# Designing a nanobody against a Peribacillus C1q domain-containing protein

The target is a C1q domain-containing protein from Peribacillus.

Target sequence: MPQTNSAFSAATQGSTVLQPLAGTLPLAKVFFPNELLDLENEYDPSTSTFTAKNSGVYLFITSLNFSPDPTGVPYQVRVQIQVNGSSVGTDDEFTRGDSGDFTLVSAKVNLNAGDTVEVFASSTTPGVLLPGKATRFEGARFPSPTA

Starting nanobody, numbered sequentially along its chain: QVQLQESGGGLVAAGGSLRLSCAASGNISRVFLRGWYRQAPGKERELVASIFSDVYTYYADSVKGRFTISRDNAKNTVYLAMASLKPEDTAVYYCAAVKLDNGPVEVTRPEAYDYWGQGTQVTVSS

Backbone model:
């Protein structure tokens, strides 16, 4: 049987949910409640969790826009893609304190059916993850004949 | 412990303007989001506007283009400038704030707000 196509895209645009980061540990789960695409119903927007229905190699990409409060102070943002609670991709961005800037992470991972994928973030200063069209969590499975 | 104190309410003719103020005191470094709610007689309390920093504001559809939320950090004060007032804007207006925490906040739900003022009456005569 040929494998079905797997792809999803989720965003924060149009959300009335504001996501602060308190500027301390630990990492906080990031929510993307606006589901734009989900070919196999693998993404749950109420939990912002992707669950793979099939084993295979997947690519995930996320981008976040953080704005410190107050503005004008140097800060760092850490963004992680986690599979089953373990980081598989991380980026740290240092900013001199201008207005918000985007942090992007990608990860190519081999998943088993039932594996979960989520996005986490932290910052060195208090602030907010800004909602918007470009704040995304997306993924797709490569068309592979082997599991 | 955060205290919120509203002022600036009163009676105004339709088409007129008012500016409400909300001064905050106490442990204000723990405040993340501030907003204005209103409650008309016989109706549920509804969000009018909210503000976080200089980068996020929200307005109810019924007040867009007429009301402006702003803040003055030096005075720890949030303002609601109300223009083109209508009799339907008659309500008790409440200032509210959300405690800073590491988690999502639904800005349109009153249950998300930890601190509330006592309210100020706005009455718009026809």
């Amino acid at each position: 049987m040929p494998q079905t196509n797997s792809a999803f895209s989720a965003a924060t645009q149009g959300s009335t949910v504001l996501q602060p980061l308190a500027g301390t540990l630990p990492l906080a789960k990031v929510f993307f409640p606006n589901e734009l695409l989900d070919l196999e119903n693998e993404y749950d927007p109420s939990t912002s969790t992707f669950t793979a229905k099939n084993s295979g190699v997947y690519l995930f990409i996320t981008s976040l826009n953080f704005s410190p409060d107050p503005t004008g102070v140097p800060y760092q943002v850490r963004v992680q893609i986690q599979v089953n609670g373990s980081s598989v991709g991380t980026d740290d961005e240092f900013t001199r304190g201008d207005s918000g800037d985007f942090t992007l992470v990608s990860a190519k991972v081999n998943l088993n059916a039932g594996d979960t994928v989520e996005v986490f973030a932290s910052s060195t200063t208090p602030g907010v993850l800004l909602p918007g069209k470009a704040t995304r969590f997306e993924g797709a499975r490569f068309p592979s004949p082997t599991a | 412990q955060v205290q919120l104190q509203e002022s600036g309410g009163g009676l105004v003719a339709a088409g007129g303007s008012l500016r409400l103020s909300c001064a905050a005191s106490g442990n204000i470094s723990r405040v993340f989001l501030r907003g204005w709610y209103r409650q008309a007689p016989g109706k549920e309390r509804e969000l009018v506007a909210s503000i976080f920093s200089d980068v996020y504001t929200y307005y109810a559809d019924s007040v867009k283009g007429r009301f402006t939320i702003s803040r003055d950090n030096a005075k720890n004060t949030v303002y609601l400038a109300m223009a083109s007032l209508k009799p339907e804007d008659t309500a008790v207006y409440y200032c509210a704030a959300v405690k800073l925490d590491n988690g999502p906040v639904e800005v349109t739900r009153p249950e998300a707000y930890d601190y509330w003022g006592q309210g100020t009456q706005v009455t718009v005569s026809s």

All structures and outcomes here are computed predictions, not laboratory measurements.

## Asn102 to Met, Gly103 to Met

In the binder's CDR3, Asn102 hydrogen-bonds to the backbone of target Ala22 and Pro26, while Gly103 grazes target Leu18 and Pro20. With methionine at both, computed binding hardly moves, and the starting design stays. Met102 rests against target Leu21 and Ala22, so nonpolar contact may offset the lost hydrogen bonds.

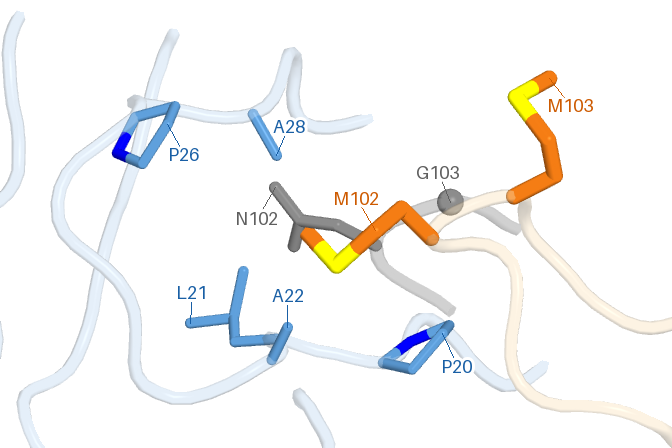
Asn102 to Met and Gly103 to Met near target Pro20, Ala22 and Pro26, with old side chains gray, new ones orange and target residues blue. These views use one predicted model apiece and draw its polar contacts as dashes; a bond that most other predictions lack is treated as absent in the text.

## Ser53 to Asn, Leu100 to Val, Asn102 to Arg, Val107 to Ile

Ser53 in CDR2 touches target Asp69. In CDR3, Leu100 skims the target, Asn102 holds its loop backbone, and Val107 pairs backbones with target Thr16. Predicted binding is about level, so nothing is kept. Asn53 hydrogen-bonds to target Ser67 and the Pro68 backbone, perhaps compensating for the bonds Arg102 gives up. Ile107 preserves the backbone pairing.

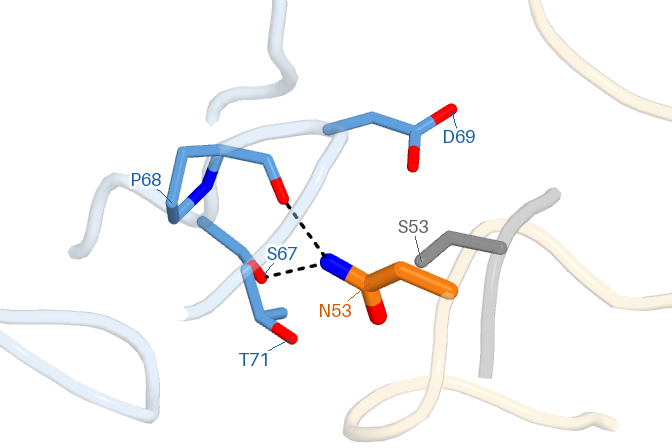
Ser53 to Asn beside target Ser67, Pro68 and Asp69.

## Phe32 to Leu, Glu106 to Arg

Phe32 in CDR1 lies against target Leu18, Pro20 and Val128, and Glu106 in CDR3 hydrogen-bonds to target Thr16. The variant is predicted to weaken binding and is dropped. Leu32 loses target Leu18 and Val128, while Arg106 trades the hydrogen bond for contact with target Val17. Either change could be responsible.

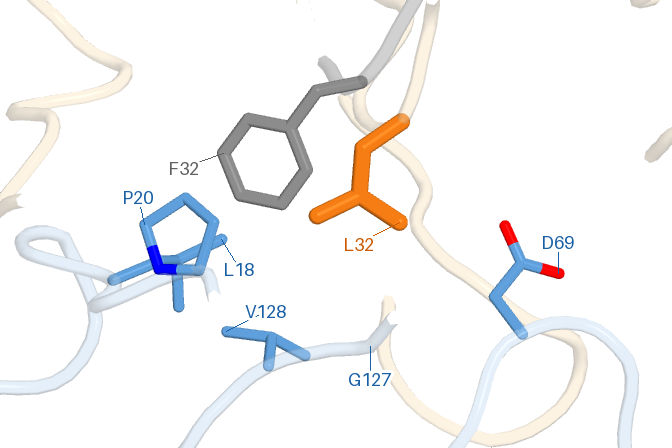
Phe32 to Leu among target Leu18, Pro20 and Val128.

## Phe52 to Tyr, Ser53 to Lys, Asp101 to Thr, Arg109 to Asn

Phe52 in CDR2 contacts target Leu18, Asp69, Gly127 and Val128, and Ser53 touches target Asp69. In CDR3, Asp101 brushes target Pro20 and Arg109 has no lasting contact. Computed binding goes up, making this the best design so far, with all four mutations carried forward.

Tyr52 keeps an aromatic ring against target Val128 and gains a hydrogen bond to the target's Ser67 backbone. Lys53 bonds to target Ser67 and the Pro68 backbone. Elsewhere, binder Gly103 pairs backbones with target Pro20, while binder Arg71 loses its salt bridge to target Asp69. The new hydrogen bonds are a plausible source of the gain, though no mutation is isolated.

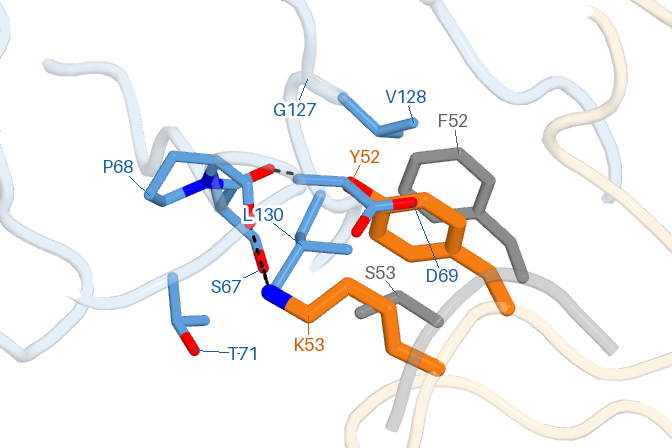
Phe52 to Tyr and Ser53 to Lys near target Ser67, Pro68, Asp69 and Val128.

## Val55 to Leu, Leu100 to Ser

Val55 in CDR2 meets target Leu130, and Leu100 now sits against target Ala22 and Pro126. Computed binding goes down, and both mutations are discarded. Leu55 still reaches target Leu130, but small, polar Ser100 holds no steady contact, and binder Tyr52 loses its hydrogen bond. Uncovering the nonpolar patch beneath position 100 is a likely cost.

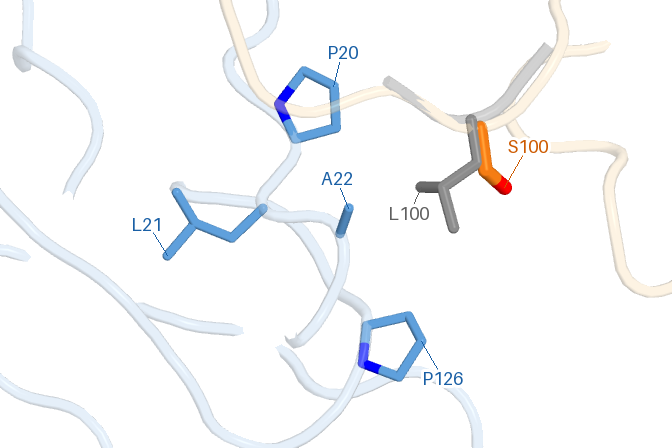
Leu100 to Ser near target Ala22 and Pro126.

## Tyr58 to Glu, Thr101 to Met, Asn102 to Ser, Glu106 to Asn

Tyr58 in CDR2 and Glu106 both contact target Thr16, Thr101 lies at the interface's edge, and Asn102 bonds to the target's loop backbone. Together, the mutations are predicted to weaken binding and are set aside. Glu58 and Asn106 still reach target Thr16, but Ser102 loses the hydrogen bonds and binder Phe32 loses its packing. Those combined losses may explain the decline.

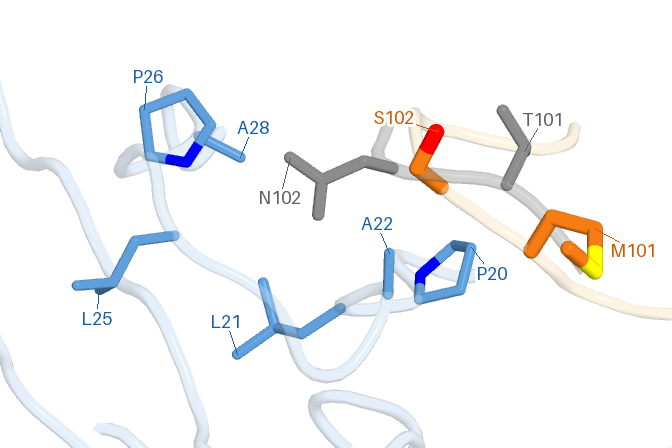
Asn102 to Ser and Thr101 to Met along target Pro20, Ala22 and Pro26.

## Phe32 to Tyr, Leu100 to Glu

Phe32 covers target Leu18, Pro20 and Val128, and Leu100 covers target Ala22 and Pro126. Predicted binding falls, so neither mutation stays. Tyr32 retains only target Pro20, Glu100 makes no stable contact, and binder Tyr52 again loses its hydrogen bond. Both mutations bring polar groups to a greasy surface, which probably offers little in return for shedding their water.

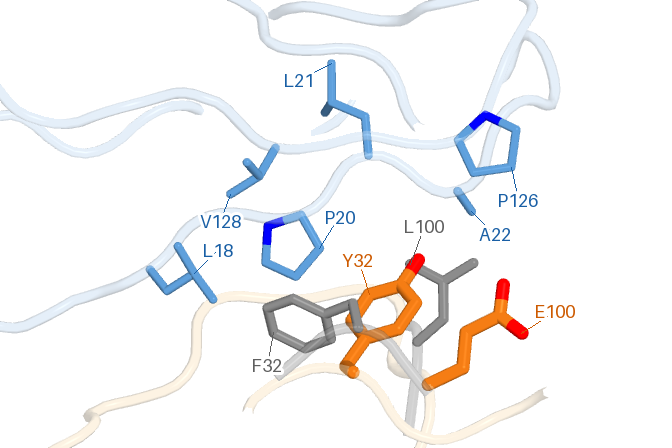
Phe32 to Tyr and Leu100 to Glu near target Leu18, Pro20, Pro126 and Val128.

## Lys53 to His, Pro104 to Gln

Lys53 hydrogen-bonds to target Ser67 and Pro68, while Pro104 in CDR3 leans on target Phe31. Computed binding goes down, and the pair is left behind. His53 bonds to target Asp69 instead, and Gln104 touches target Val17 and Phe31. Binder Asn102 loses its bond to target Pro26, so removing the rigid proline may have loosened CDR3.

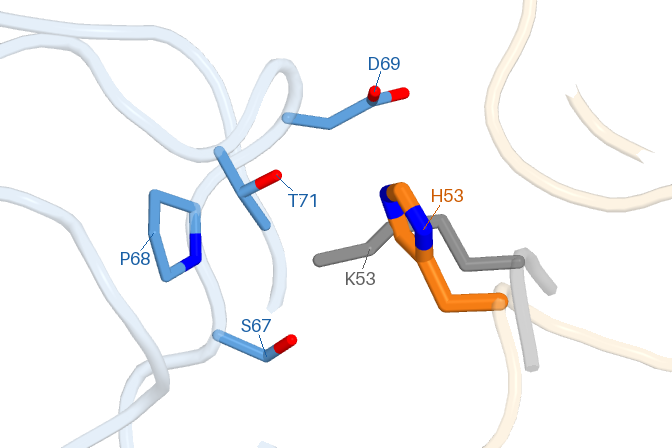
Lys53 to His beside target Ser67, Pro68 and Asp69.

## Leu33 to Gln, Tyr52 to Lys, Val55 to Tyr, Tyr56 to Asp

Leu33 in CDR1 and Tyr56 in CDR2 both press on target Leu18, while Tyr52 and Val55 share target Leu130. This variant is predicted to weaken binding severely and is rejected. The model cannot place the binder with confidence, so no new contacts can be read. Replacing a leucine and two rings with polar or charged groups plausibly dismantles the hydrophobic center of the interface.

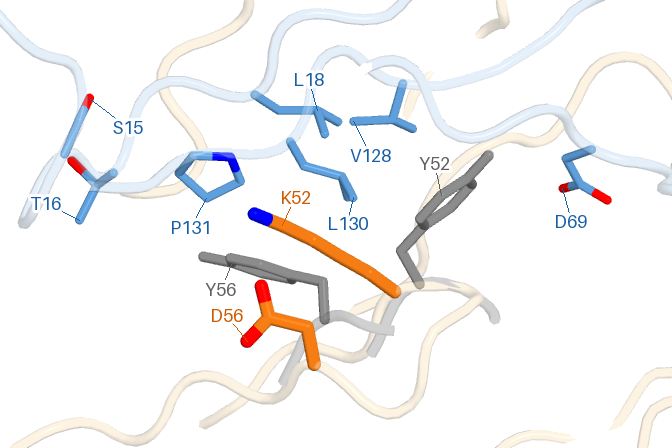
Tyr52 to Lys and Tyr56 to Asp with target Leu18, Val128, Leu130 and Pro131.

## Phe32 to Val, Tyr52 to His, Tyr58 to Lys, Asn102 to Arg

Phe32 and Tyr52 flank target Val128, Tyr58 touches target Thr16, and Asn102 bonds to the target's loop backbone. Computed binding drops sharply, and the best design so far stands. Val32 loses target Leu18 and Pro20, and His52 loses target Asp69 and Leu130, despite bonding to target Ser67. Arg102 appeared earlier without a net predicted cost, so shrinking the two central aromatics seems the likelier cause.

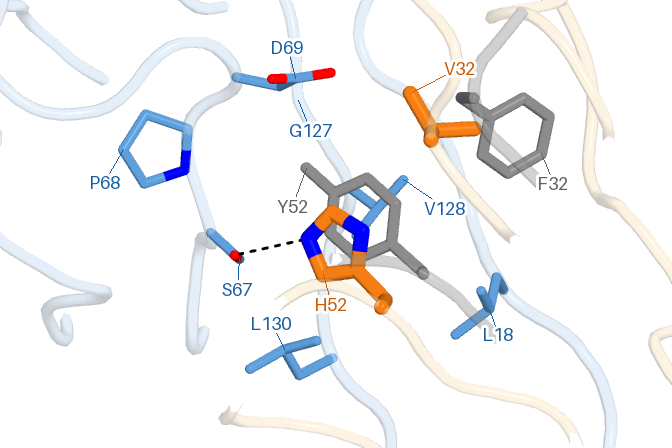
Tyr52 to His and Phe32 to Val around target Leu18, Ser67 and Val128.

## Leu100 to Ile, Gly103 to Lys

Leu100 contacts target Ala22 and Pro126, and Gly103 shares a backbone hydrogen bond with target Pro20. The pair is predicted to strengthen binding, and both mutations join the best design so far. Ile100 keeps leucine's contacts and adds target Pro20, Leu21 and Gly127, whereas Lys103 loses the backbone bond. Isoleucine branches closer to the backbone and may fit this patch better, although the two mutations are not tested separately.

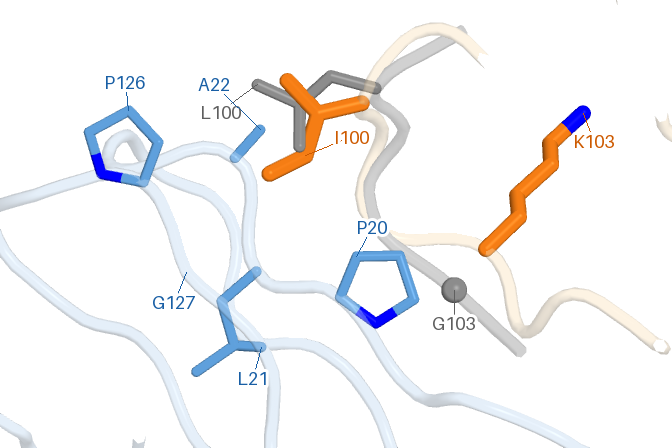
Leu100 to Ile and Gly103 to Lys near target Pro20, Leu21, Ala22 and Pro126.

## Tyr58 to His, Ile100 to Leu, Lys103 to Ser, Glu106 to Asp

Tyr58 and Glu106 contact target Thr16, Ile100 spans its nonpolar patch, and Lys103 only grazes target Pro20. Computed binding is essentially unchanged, and the variant is not adopted. Asp106 keeps the hydrogen bond to target Thr16, while Leu100 returns to its narrower footprint. The contacts don't explain why that costs nothing overall, which cautions against crediting isoleucine alone for the previous gain.

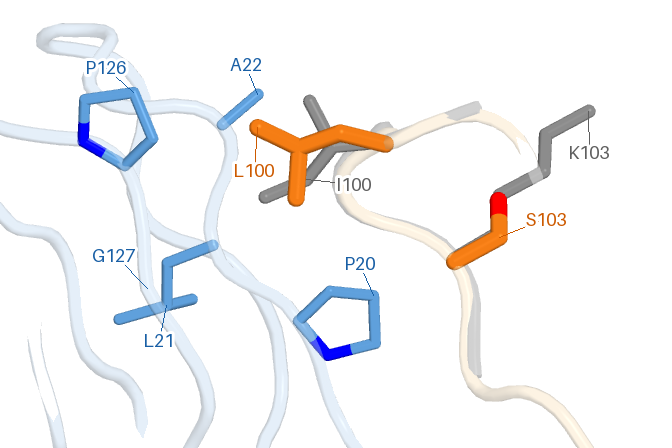
Ile100 to Leu and Lys103 to Ser near target Pro20, Ala22 and Pro126.

## Lys53 to Gln, Val107 to Leu

Lys53 bonds to target Ser67 and Pro68, and Val107 lies along target Thr16 and Leu18. Predicted binding holds steady, so the existing residues remain. Gln53 keeps the bond to target Pro68 and adds one to target Asp69, suggesting that a positive charge is dispensable. Leu107 retains the pairing with target Thr16, which uses only backbone atoms.

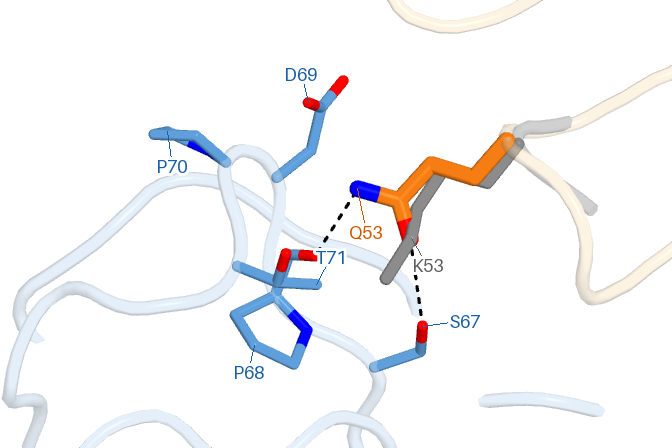
Lys53 to Gln beside target Ser67, Pro68 and Asp69.

## Tyr58 to Val, Lys103 to Glu, Glu106 to Asp, Asn109 to Ile

Tyr58 and Glu106 meet target Thr16, while Lys103 and Asn109 make little or no contact. The mutations leave computed binding about where it was and are not retained. Val58 loses touch with the target, but Asp106 keeps its hydrogen bond and binder Tyr56 gains one to the target's Ser15 backbone. Glu103 stays peripheral, probably explaining why its reversed charge is tolerated.

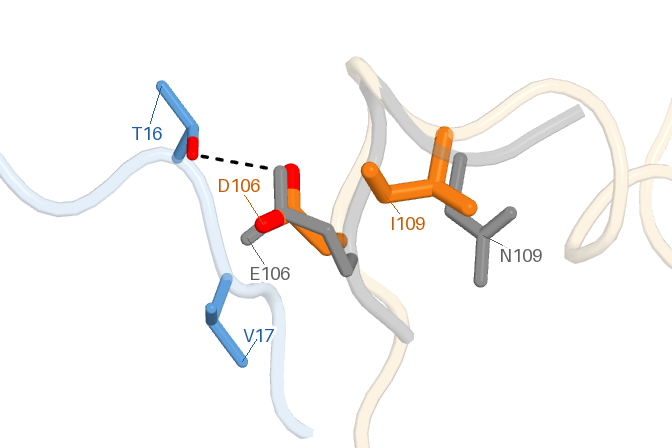
Glu106 to Asp and Asn109 to Ile, with target Thr16 and Val17.

## Phe32 to Trp, Lys53 to Val

Phe32 sits on target Leu18, Pro20 and Val128, and Lys53 bonds to target Ser67 and Pro68. There is no clear change in predicted binding, so the best design so far stays. Trp32 reaches target Pro126 and Gly127 and bonds to the target's Asp69 backbone. Val53 packs against target Val128 and Leu130, and binder Arg34 forms a salt bridge with target Asp69. These gains appear to balance the lost hydrogen bonds at positions 52 and 53.

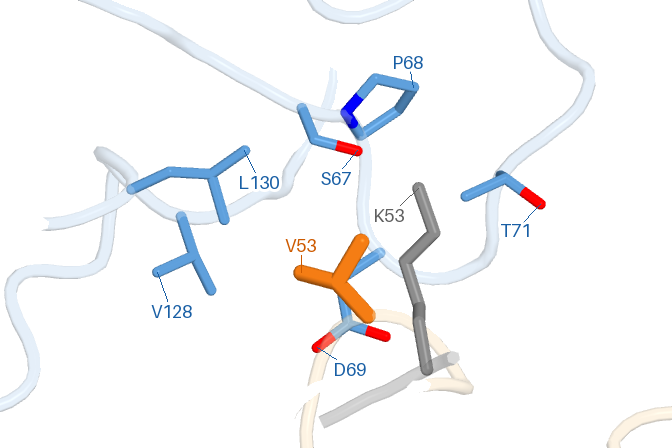
Lys53 to Val near target Ser67, Asp69, Val128 and Leu130.

## Phe32 to Leu, Lys53 to Ile, Ile100 to Thr, Asn102 to Thr

Phe32 and Ile100 supply nonpolar packing around target Pro20, while Lys53 and Asn102 supply hydrogen bonds. Computed binding goes down, and none of the four is kept. Leu32 loses target Leu18, and neither Ile53 nor Thr102 bonds to the target. Thr100 is branched like isoleucine yet makes no steady contact, suggesting that this position needs nonpolar bulk.

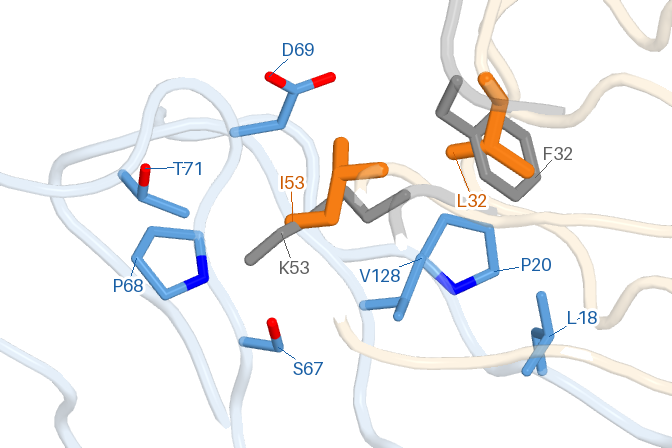
Lys53 to Ile and Phe32 to Leu near target Leu18, Pro20, Ser67 and Asp69.

## Phe32 to Ile, Leu33 to Phe, Tyr52 to Gly, Lys53 to Asp

Phe32 and Leu33 share target Leu18, while Tyr52 and Lys53 grip the target's Ser67 to Asp69 stretch. A large fall in predicted binding rules this variant out. Phe33 still meets target Leu18, but Ile32 keeps only target Pro20, and Gly52 has no side chain to cover target Val128 and Leu130. Losing both rings probably hollows out the interface. Asp53 bonds to target Ser67 but may also repel target Asp69.

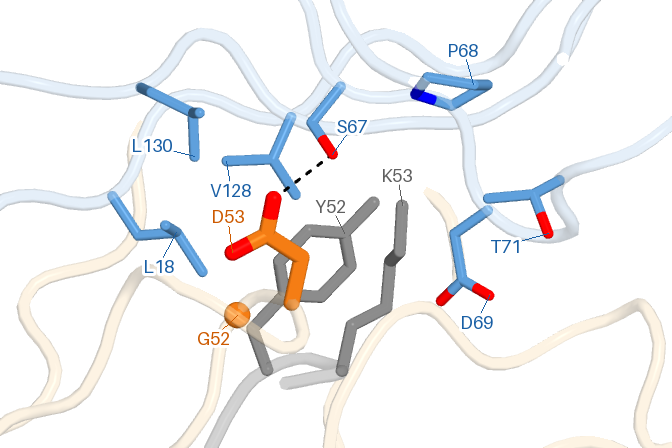
Lys53 to Asp and Tyr52 to Gly near target Ser67, Asp69, Val128 and Leu130.

## Val55 to Pro, Thr101 to Met, Pro104 to Leu, Glu106 to Arg

Val55 touches target Leu130, Thr101 is peripheral, Pro104 rests on target Phe31, and Glu106 bonds to target Thr16. The variant is predicted to weaken binding and is dropped. Leu104 adds contacts with target Val17 and Gln19, but Pro55 loses its contact and Arg106 again fails to hydrogen-bond. Binder Tyr56 also leaves target Leu18 and Pro131, hinting that proline distorts CDR2.

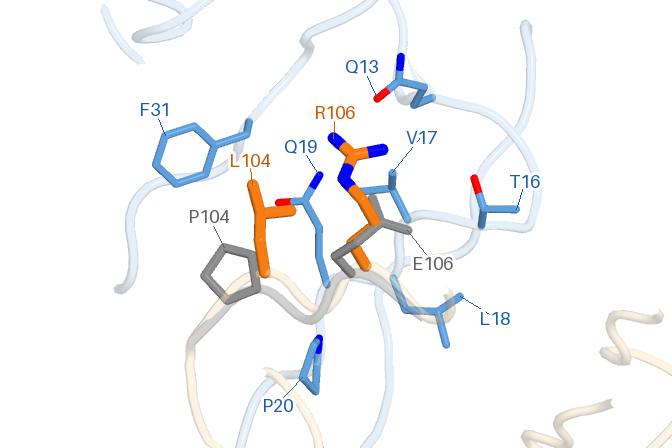
Pro104 to Leu and Glu106 to Arg near target Thr16, Val17, Gln19 and Phe31.

## The final design

The best design overall carries Phe52 to Tyr, Ser53 to Lys, Leu100 to Ile, Asp101 to Thr, Gly103 to Lys and Arg109 to Asn. It is predicted to bind far more strongly than the start, with a confidently modelled interface.

Final sequence: QVQLQESGGGLVAAGGSLRLSCAASGNISRVFLRGWYRQAPGKERELVASIYKDVYTYYADSVKGRFTISRDNAKNTVYLAMASLKPEDTAVYYCAAVKITNKPVEVTNPEAYDYWGQGTQVTVSS

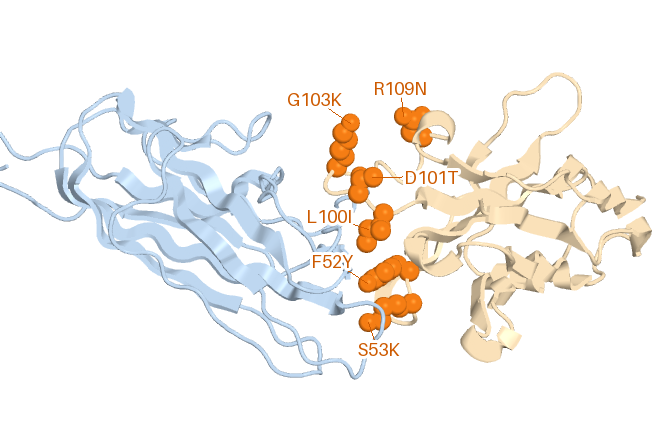
The final complex, with the target pale blue, the binder pale orange and side chains that differ from the start as orange spheres.

## What this target wants from a binder

The predictions favor covering the target's hydrophobic Leu18, Pro20, Val128 and Leu130 with binder Phe32, Leu33, Tyr52, Val55 and Tyr56. Binder position 100 suits isoleucine or leucine against target Ala22 and Pro126.

Around that center, they favor hydrogen bonds. Binder Tyr52 and Lys53 engage target Ser67 and Pro68, with glutamine a workable alternative at 53. Binder Val105 and Val107 pair backbones with target Leu18 and Thr16, glutamate or aspartate at 106 bonds to target Thr16, and Asn102 holds the target's loop backbone, though it is sometimes replaceable. Binder positions 58, 103 and 109 look comparatively permissive.

The predictions discourage smaller side chains at binder positions 32 and 52, polar ones at 100, arginine at 106 and replacing Pro104. Each of these appears only alongside other mutations, so they are patterns across variants rather than isolated effects.